Scientist: The target is an ECF-subfamily RNA polymerase sigma-70 factor from Seonamhaeicola: MNPREILFEIRNKNHLAFKELFQEHYFELVVYANQYLFDKGLSEDIVQDVYVCLWEKAETIEIKTSLKAYLYAMVRNQCLNKLKALKISYTDDVFILDYANKNVQTPYTLEDNNKQILYQRVLESIESLPNKMKLIVKLRFVNDYQYKEIANELNISVNTVKTQLKRAKVKLAQFVLFTTTFILTILQF

The starting design is a 65-residue minibinder: MTRRQRYARAALRALLRVDRMVDRGADRADIRRALRRVRRLRRPLQTPGQRQNAAVLAILADLQQ

Predicted complex (target, then binder):
């Protein structure tokens, strides 16, 4: 769906169109926000606020490039505003380093309990994987290795890495109840 | 400049590159790849808890595909 079609549907309060947009981009936007904030709770709050803003103010929003680029820019701007409110400059290497070192973990609210349950299920799912698959998943997502680097490290083909990651995705989805309803309950929109 | 400061500066440059990719409307897969590089550069600056949270978020983002 192109940006004008999606924006039109949101302006008409089409909950299905909004839900599809949310499911498509939510966690990748949270990953992006976390690069600024180093705090999963704050990062999720920022992204949720961006989606609320989109839902409530769709009539006044003008998109000239792509909806995805617009969402990333909104998230970035909200992150920078948050850092400003915390009196942290994102352009000063020393301040960014100090902020990252201080933000080990934030306290959770009742709302955060559902998010914590999802995170815990993901962790449990990783630990339940067959040993070789678990190692590949950890290298990919904990150590951020490229496929080629995993293949070299484990002395296997890149195709084997890809196949194992595809199978891991299926297994992780089975252990994590990853439904539209479950996600909407956790994210509260 | 300290070792931590060098890592922080490298990670910031990589993140600003992602910002430019976003502004240009780069493909989703390219943005994800660039963000993975940022995460890798930031790992030496992170606590174990921050690394775990980042990994969980990355997995959740992948499962949305």
């Amino acid at each position: 769906m192109n940006p004008r079609e999606i924006l039109f549907e949101i302006r008409n309060k089409n909950h299905l169109a909004f839900k599809e947009l949310f499911q498509e981009h939510y966690f990748e936007l949270v990953v992006y926000a976390n690069q600024y904030l180093f705090d999963k709770g704050l990062s999720e709050d920022i992204v949720q606020d961006v989606y609320v803003c989109l839902w409530e103010k769709a009539e006044t929003i003008e998109i000239k490039t792509s909806l995805k680029a617009y969402l990333y820019a909104m998230v970035r701007n909200q992150c920078l505003n948050k850092l400003k409110a915390l009196k942290i400059s994102y352009t000063d290497d020393v301040f960014i380093l100090d902020y990252a070192n201080k933000n080990v973990q934030t306290p959770y609210t009742l709302e955060d309990n559902n998010k914590q349950i999802l995170y815990q299920r993901v962790l449990e799912s990783i630990e339940s994987l067959p040993n070789k698959m678990k190692l590949i998943v950890k290298l990919r997502f904990v150590n951020d290795y490229q496929y080629k680097e995993i293949a070299n490290e484990l002395n296997i083909s890149v195709n084997t890495v890809k196949t194992q990651l595809k199978r891991a995705k299926v297994k992780l989805a089975q252990f994590v109840l990853f439904t539209t309803t479950f996600i909407l309950t956790i994210l509260q929109f | 400049m300290t070792r931590r400061q060098r890592y922080a500066r490298a990670a910031l440059r990589a993140l600003l590159r992602v910002d430019r990719m976003v502004d240009r409307g780069a493909d989703r897969a390219d943005i994800r790849r660039a963000l993975r590089r940022v995460r890798r550069l930031r790992r030496p600056l992170q606590t174990p808890g921050q690394r775990q949270n980042a990994a969980v978020l990355a997995i959740l983002a992948d499962l949305q595909q």

Where do they meet?

Colleague: Binder helix 1 lies against target Tyr32, Tyr36 and Arg76. Helix 2 offers arginines to the target's acidic Glu28, Asp144 and Glu149, while helix 3 covers a hydrophobic patch including target Phe27, Val122 and Phe141. Every structure and outcome here is computed, not measured.

Scientist: Binder Leu15, in helix 1, rests against target Gln35 and Tyr36. Does the Leu15Val design retain less predicted affinity than the start, our first baseline?

Colleague: Yes, far less, and no reliable pose emerges. Valine is shorter and less suited to helices, so reach or helix stability may suffer.

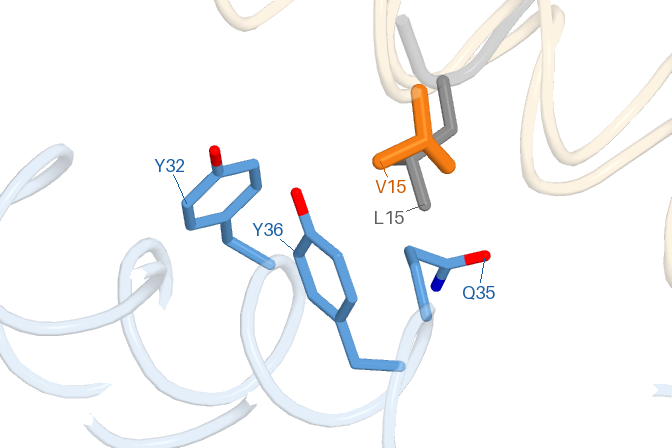
Leu15Val is overlaid on the earlier pose, with the old side chain gray, the new one orange, and target Tyr32, Gln35 and Tyr36 blue. The close-ups each come from a single predicted structure, whose polar contacts are dashed; a bond that most other predictions lack is treated as absent in the text.

Scientist: In helix 2, binder Arg42 hydrogen-bonds to target Gln35's backbone and leans on target Phe38. Would Arg42Leu make the binder better?

Colleague: Probably not; it looks far worse, and the prediction cannot place it confidently. Leucine's side chain cannot supply that hydrogen bond, which may be an anchor.

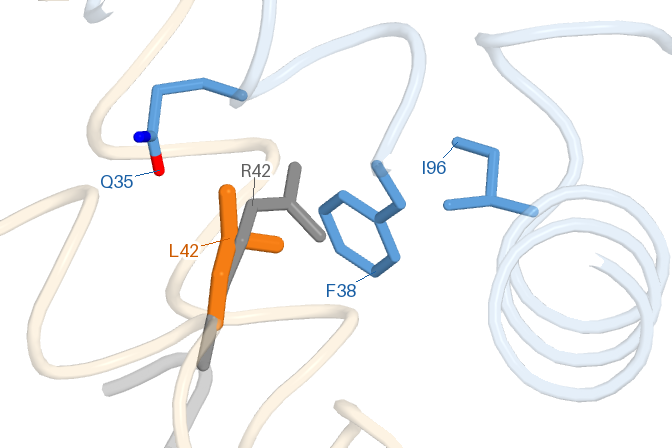
Arg42Leu is overlaid on the earlier pose, with target Gln35, Phe38 and Ile96.

Scientist: Binder Asn53, in helix 3, touches target Lys40. Would you expect Asn53Asp to loosen the hold?

Colleague: No, the predicted hold is about the same. Aspartate adds a salt bridge to that lysine, but the cost of shedding water may cancel the gain. Asparagine stays.

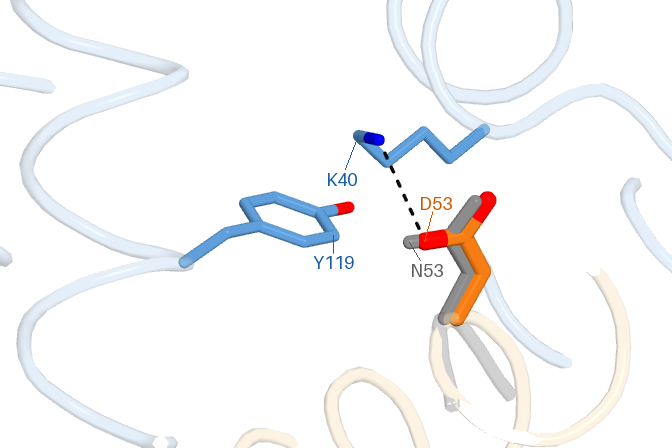
Asn53Asp is shown with target Lys40 and Tyr119.

Scientist: Further along, binder Ala58 only grazes target Val31 and Phe141. Following Ala58Val, how does binding compare with the baseline?

Colleague: It is predicted to be comparable, so alanine stays. Valine fits more closely against both, though its poorer helix preference may offset that.

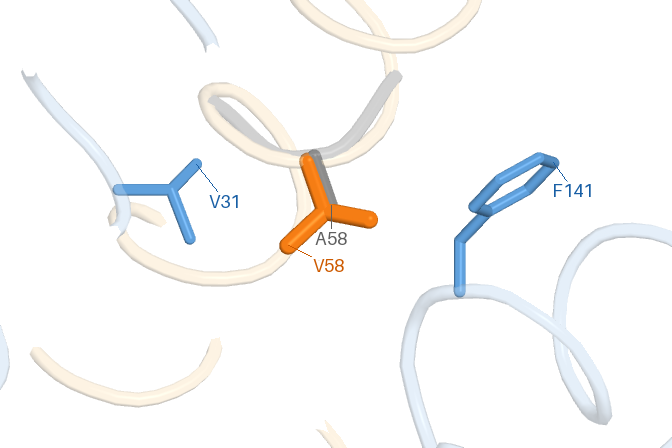
Ala58Val is shown with target Val31 and Phe141.

Scientist: Binder Arg32, in helix 2, hardly reaches target Glu28. Does Arg32Gln retain less affinity?

Colleague: No, it is predicted to hold more, and becomes the baseline. Glutamine makes equally little contact with that glutamate, so the contacts don't explain the gain. Perhaps it eases repulsion within an arginine-rich helix.

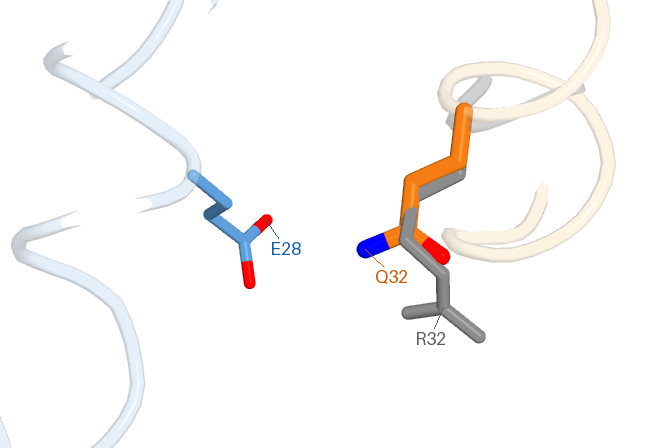
Arg32Gln is shown with target Glu28.

Scientist: Back at binder Asn53, against target Lys40, would Asn53Gln be an improvement?

Colleague: Probably not; the prediction looks worse. Glutamine still touches the lysine, leaving no obvious cause. Since aspartate is tolerated, the position may prefer a shorter side chain.

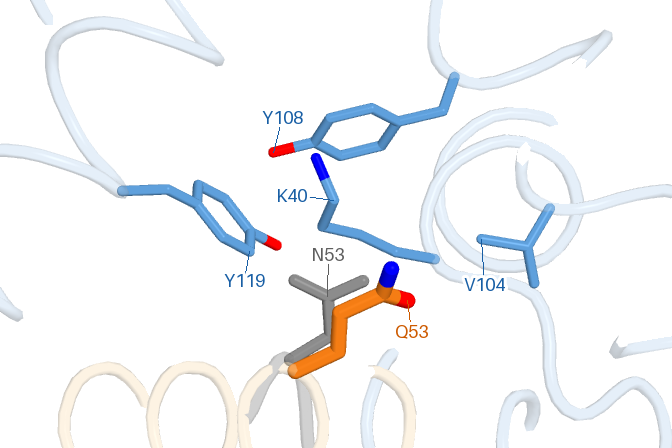
Asn53Gln is shown with target Lys40, Val104, Tyr108 and Tyr119.

Scientist: Binder Asp62, in helix 3, meets target Phe141, and its backbone hydrogen-bonds to target Lys169. Would you expect Asp62Ser to loosen the hold?

Colleague: Yes, the modelled hold loosens. Serine still touches the ring and hydrogen-bonds to the lysine, so the cost may lie in losing negative charge near that lysine.

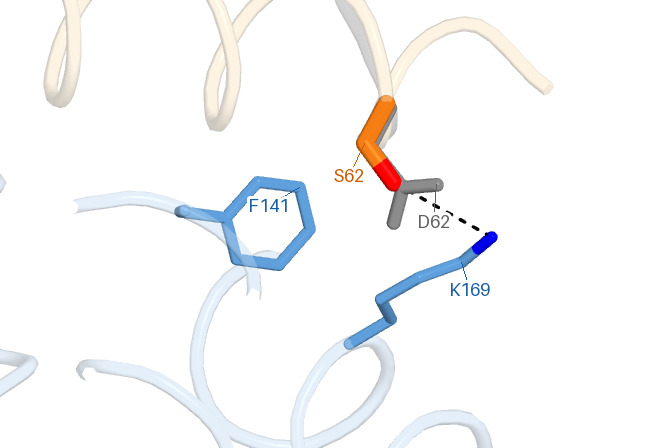
Asp62Ser is shown with target Phe141 and Lys169.

Scientist: Early in helix 2, binder Arg28 forms salt bridges with target Glu24 and Glu28, hydrogen-bonds to target His25 and lies against the like-charged target Lys68. How does Arg28Pro compare with the baseline?

Colleague: Its predicted binding is far worse. Proline keeps only the lysine contact, and binder Val18 and Asp19 lose their interactions with target Tyr32. Losing the charge pairs probably hurts, and proline may also distort the helix.

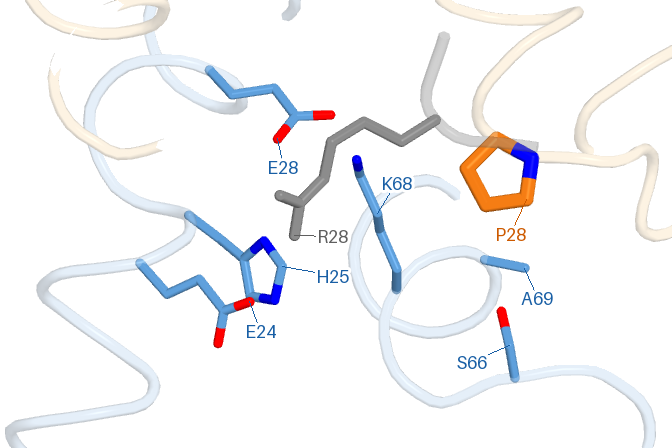
Arg28Pro is shown with target Glu24, His25, Glu28 and Lys68.

Scientist: In the same helix, binder Arg40 touches target Asp144 and forms a salt bridge with target Glu149. Does Arg40Asn retain less affinity?

Colleague: Yes, far less is predicted. Asparagine loses the bridge and scarcely reaches the aspartate. This acidic patch seems to need a long, positive side chain.

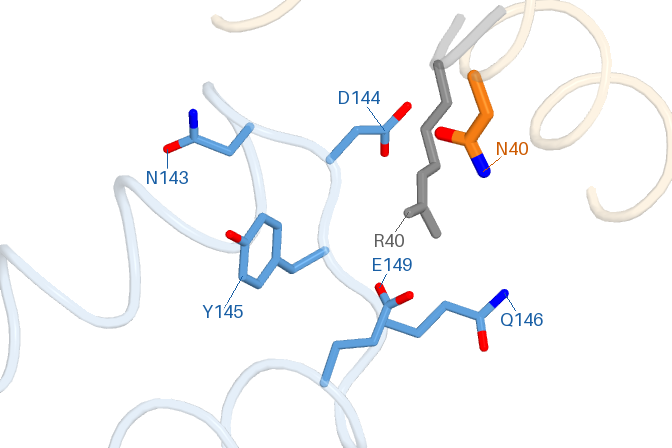
Arg40Asn is shown with target Asn143, Asp144 and Glu149.

Scientist: Near the end of helix 3, binder Gln64 rests on target Phe27 and hydrogen-bonds to the target backbone there and at Gln23. Would Gln64Ala make the binder better?

Colleague: Probably not; it looks unchanged in the prediction, so glutamine stays. Alanine gives up those interactions, suggesting they add little, perhaps because helix ends tend to fray.

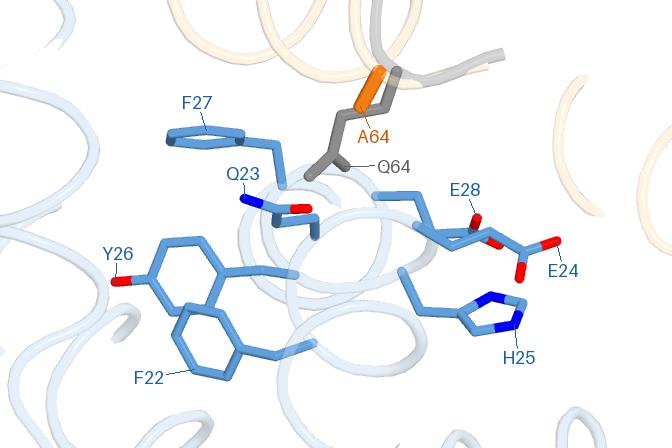
Gln64Ala is shown with target Gln23, Glu24 and Phe27.

Scientist: A turn earlier, binder Ala61 sits against target Phe27 and Glu28. Would you expect Ala61Arg to loosen the hold?

Colleague: Yes, the predicted hold loosens greatly, with no trustworthy pose. Arginine could in principle pair with the glutamate, but there is probably no room for it.

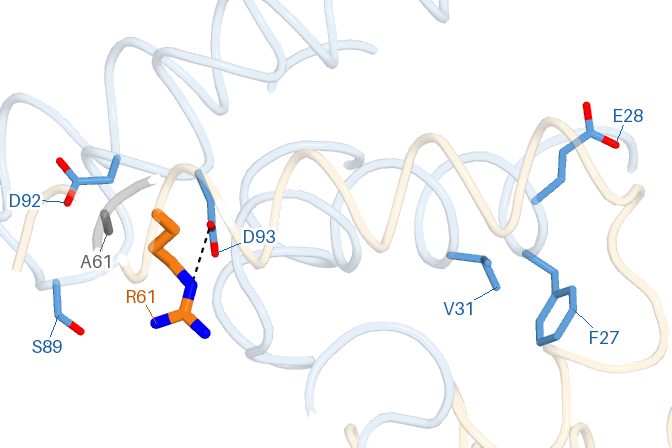
Ala61Arg is shown with target residues including Phe27, Glu28 and Val31.

Scientist: Binder Leu12, in helix 1, contacts target Tyr90 and Thr91. Following Leu12Arg, how does the binder compare?

Colleague: It is predicted to bind better, and the mutation joins Arg32Gln in the baseline. Arginine keeps only the threonine contact, while binder Arg42 gains a hydrogen bond to target Gln35. Nearby target Asp92 and Asp93 may favor the positive charge, though the new arginine forms no salt bridge.

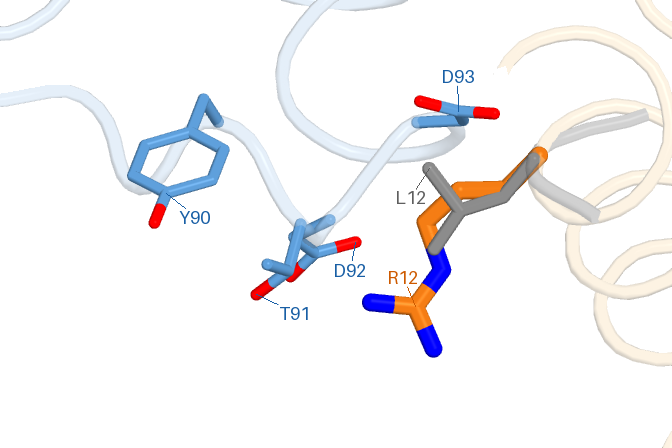
Leu12Arg is shown with target Tyr90, Thr91, Asp92 and Asp93.

Scientist: Binder Leu15 still rests against target Gln35 and Tyr36. Does Leu15Tyr retain less affinity than this baseline?

Colleague: Yes, its predicted affinity is far lower and its placement uncertain. The ring may be too bulky. With valine also faring badly, this spot seems to need leucine's size and shape.

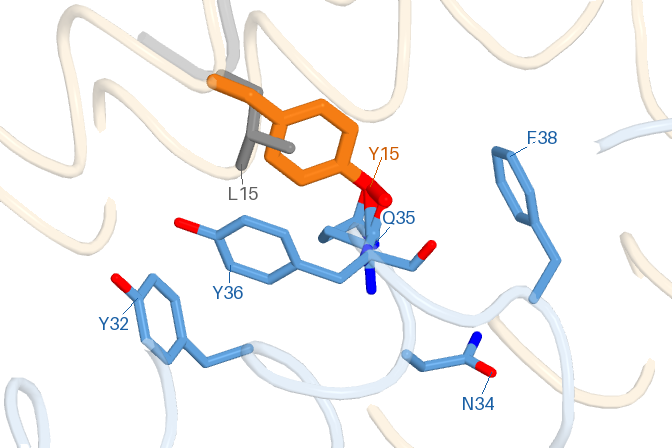
Leu15Tyr is shown with target Tyr32, Gln35, Tyr36 and Phe38.

Scientist: Binder Gln46, in the loop after helix 2, just brushes target Phe38 and Leu97. Would Gln46Met make the binder better?

Colleague: Probably, yes; the prediction improves, and it is carried forward. Methionine only skims target Leu97, so direct contact explains little. Binder Gln50 gains a hydrogen bond to that leucine's backbone, suggesting the loop settles differently.

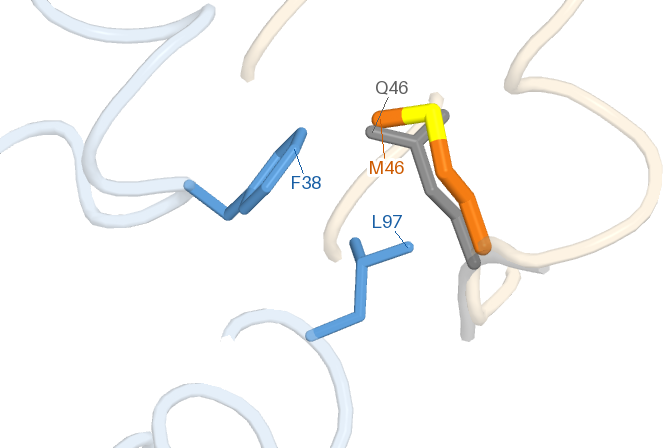
Gln46Met is shown with target Phe38 and Leu97.

Scientist: Binder Asp62 still touches target Phe141, with its backbone bonded to target Lys169. Would you expect Asp62Glu to loosen the hold?

Colleague: No, the computed hold is about the same, and aspartate stays. Glutamate keeps the ring contact but loses the hydrogen bond. Set beside serine, that suggests charge matters more than the bond.

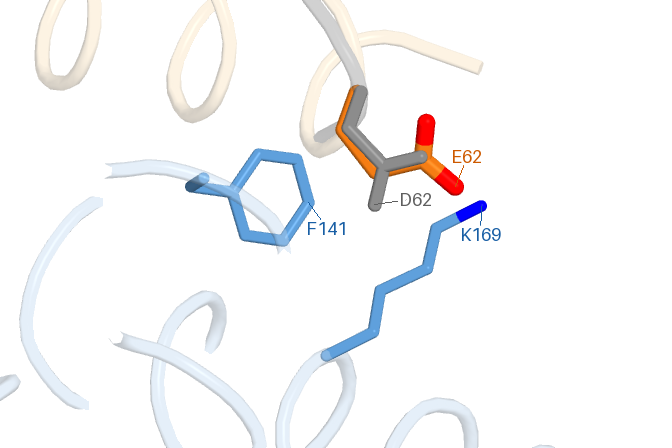
Asp62Glu is shown with target Phe141 and Lys169.

Scientist: Binder Arg12 now touches target Thr91 and hydrogen-bonds to its backbone. Following Arg12Asn, how does binding compare?

Colleague: It is predicted to be worse. Asparagine keeps both interactions, but losses elsewhere include binder Asp19's salt bridge to target Arg76 and binder Gln50's bond to target Leu97. Arginine's charge or length may help seat the whole binder.

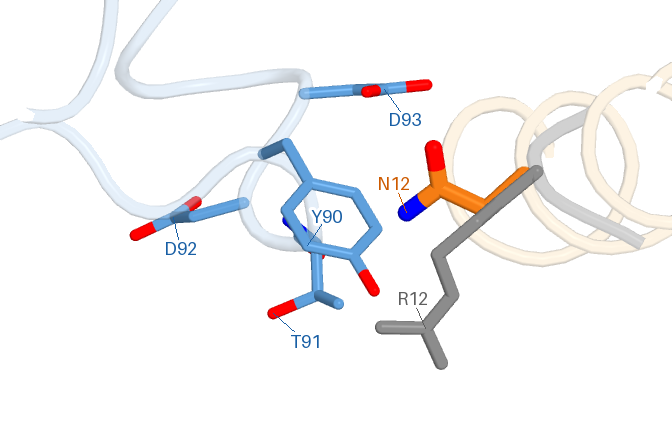
Arg12Asn is shown with target Tyr90, Thr91, Asp92 and Asp93.

Scientist: From the same arginine on target Thr91, does Arg12Thr retain less affinity?

Colleague: Yes, far less in the prediction. Threonine still touches that residue, trading the backbone bond for one to target Asp93, and those same links to target Arg76 and Leu97 disappear. Beyond the lost charge, its branching may strain the helix.

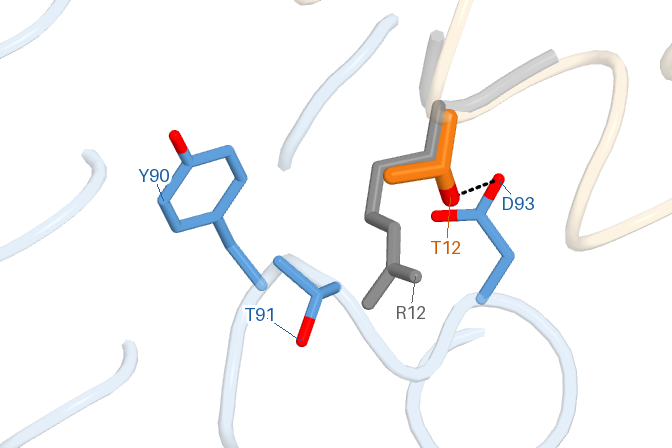
Arg12Thr is shown with target Tyr90, Thr91 and Asp93.

Scientist: Which design comes out best?

Colleague: The one carrying Arg32Gln, Leu12Arg and Gln46Met, which has a confidently modelled interface and far better predicted binding than the start: MTRRQRYARAARRALLRVDRMVDRGADRADIQRALRRVRRLRRPLMTPGQRQNAAVLAILADLQQ

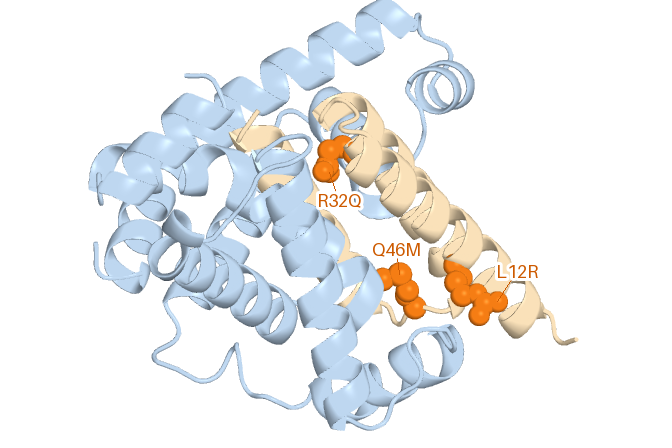
The final complex shows the target in pale blue and the binder in pale orange, with the mutated side chains as orange spheres.

Scientist: So what does this target want from a binder?

Colleague: The predictions favor arginine at binder positions 28 and 40 facing acidic patches, at 42 reaching the target backbone, and at 12 beside target Thr91. They favor a close fit from binder Leu15 and Ala61, a negative charge at 62 and a short polar residue at 53. Binder Gln32 and Met46 help for less certain reasons. Binder Val56, Leu57, Ile59 and Leu60 cover the hydrophobic patch, though no mutation tests them.

The predictions argue against replacing those four arginines, resizing position 15 or crowding position 61. They also caution against trusting a new contact alone, since neither a salt bridge at 53 nor closer packing at 58 improves predicted binding.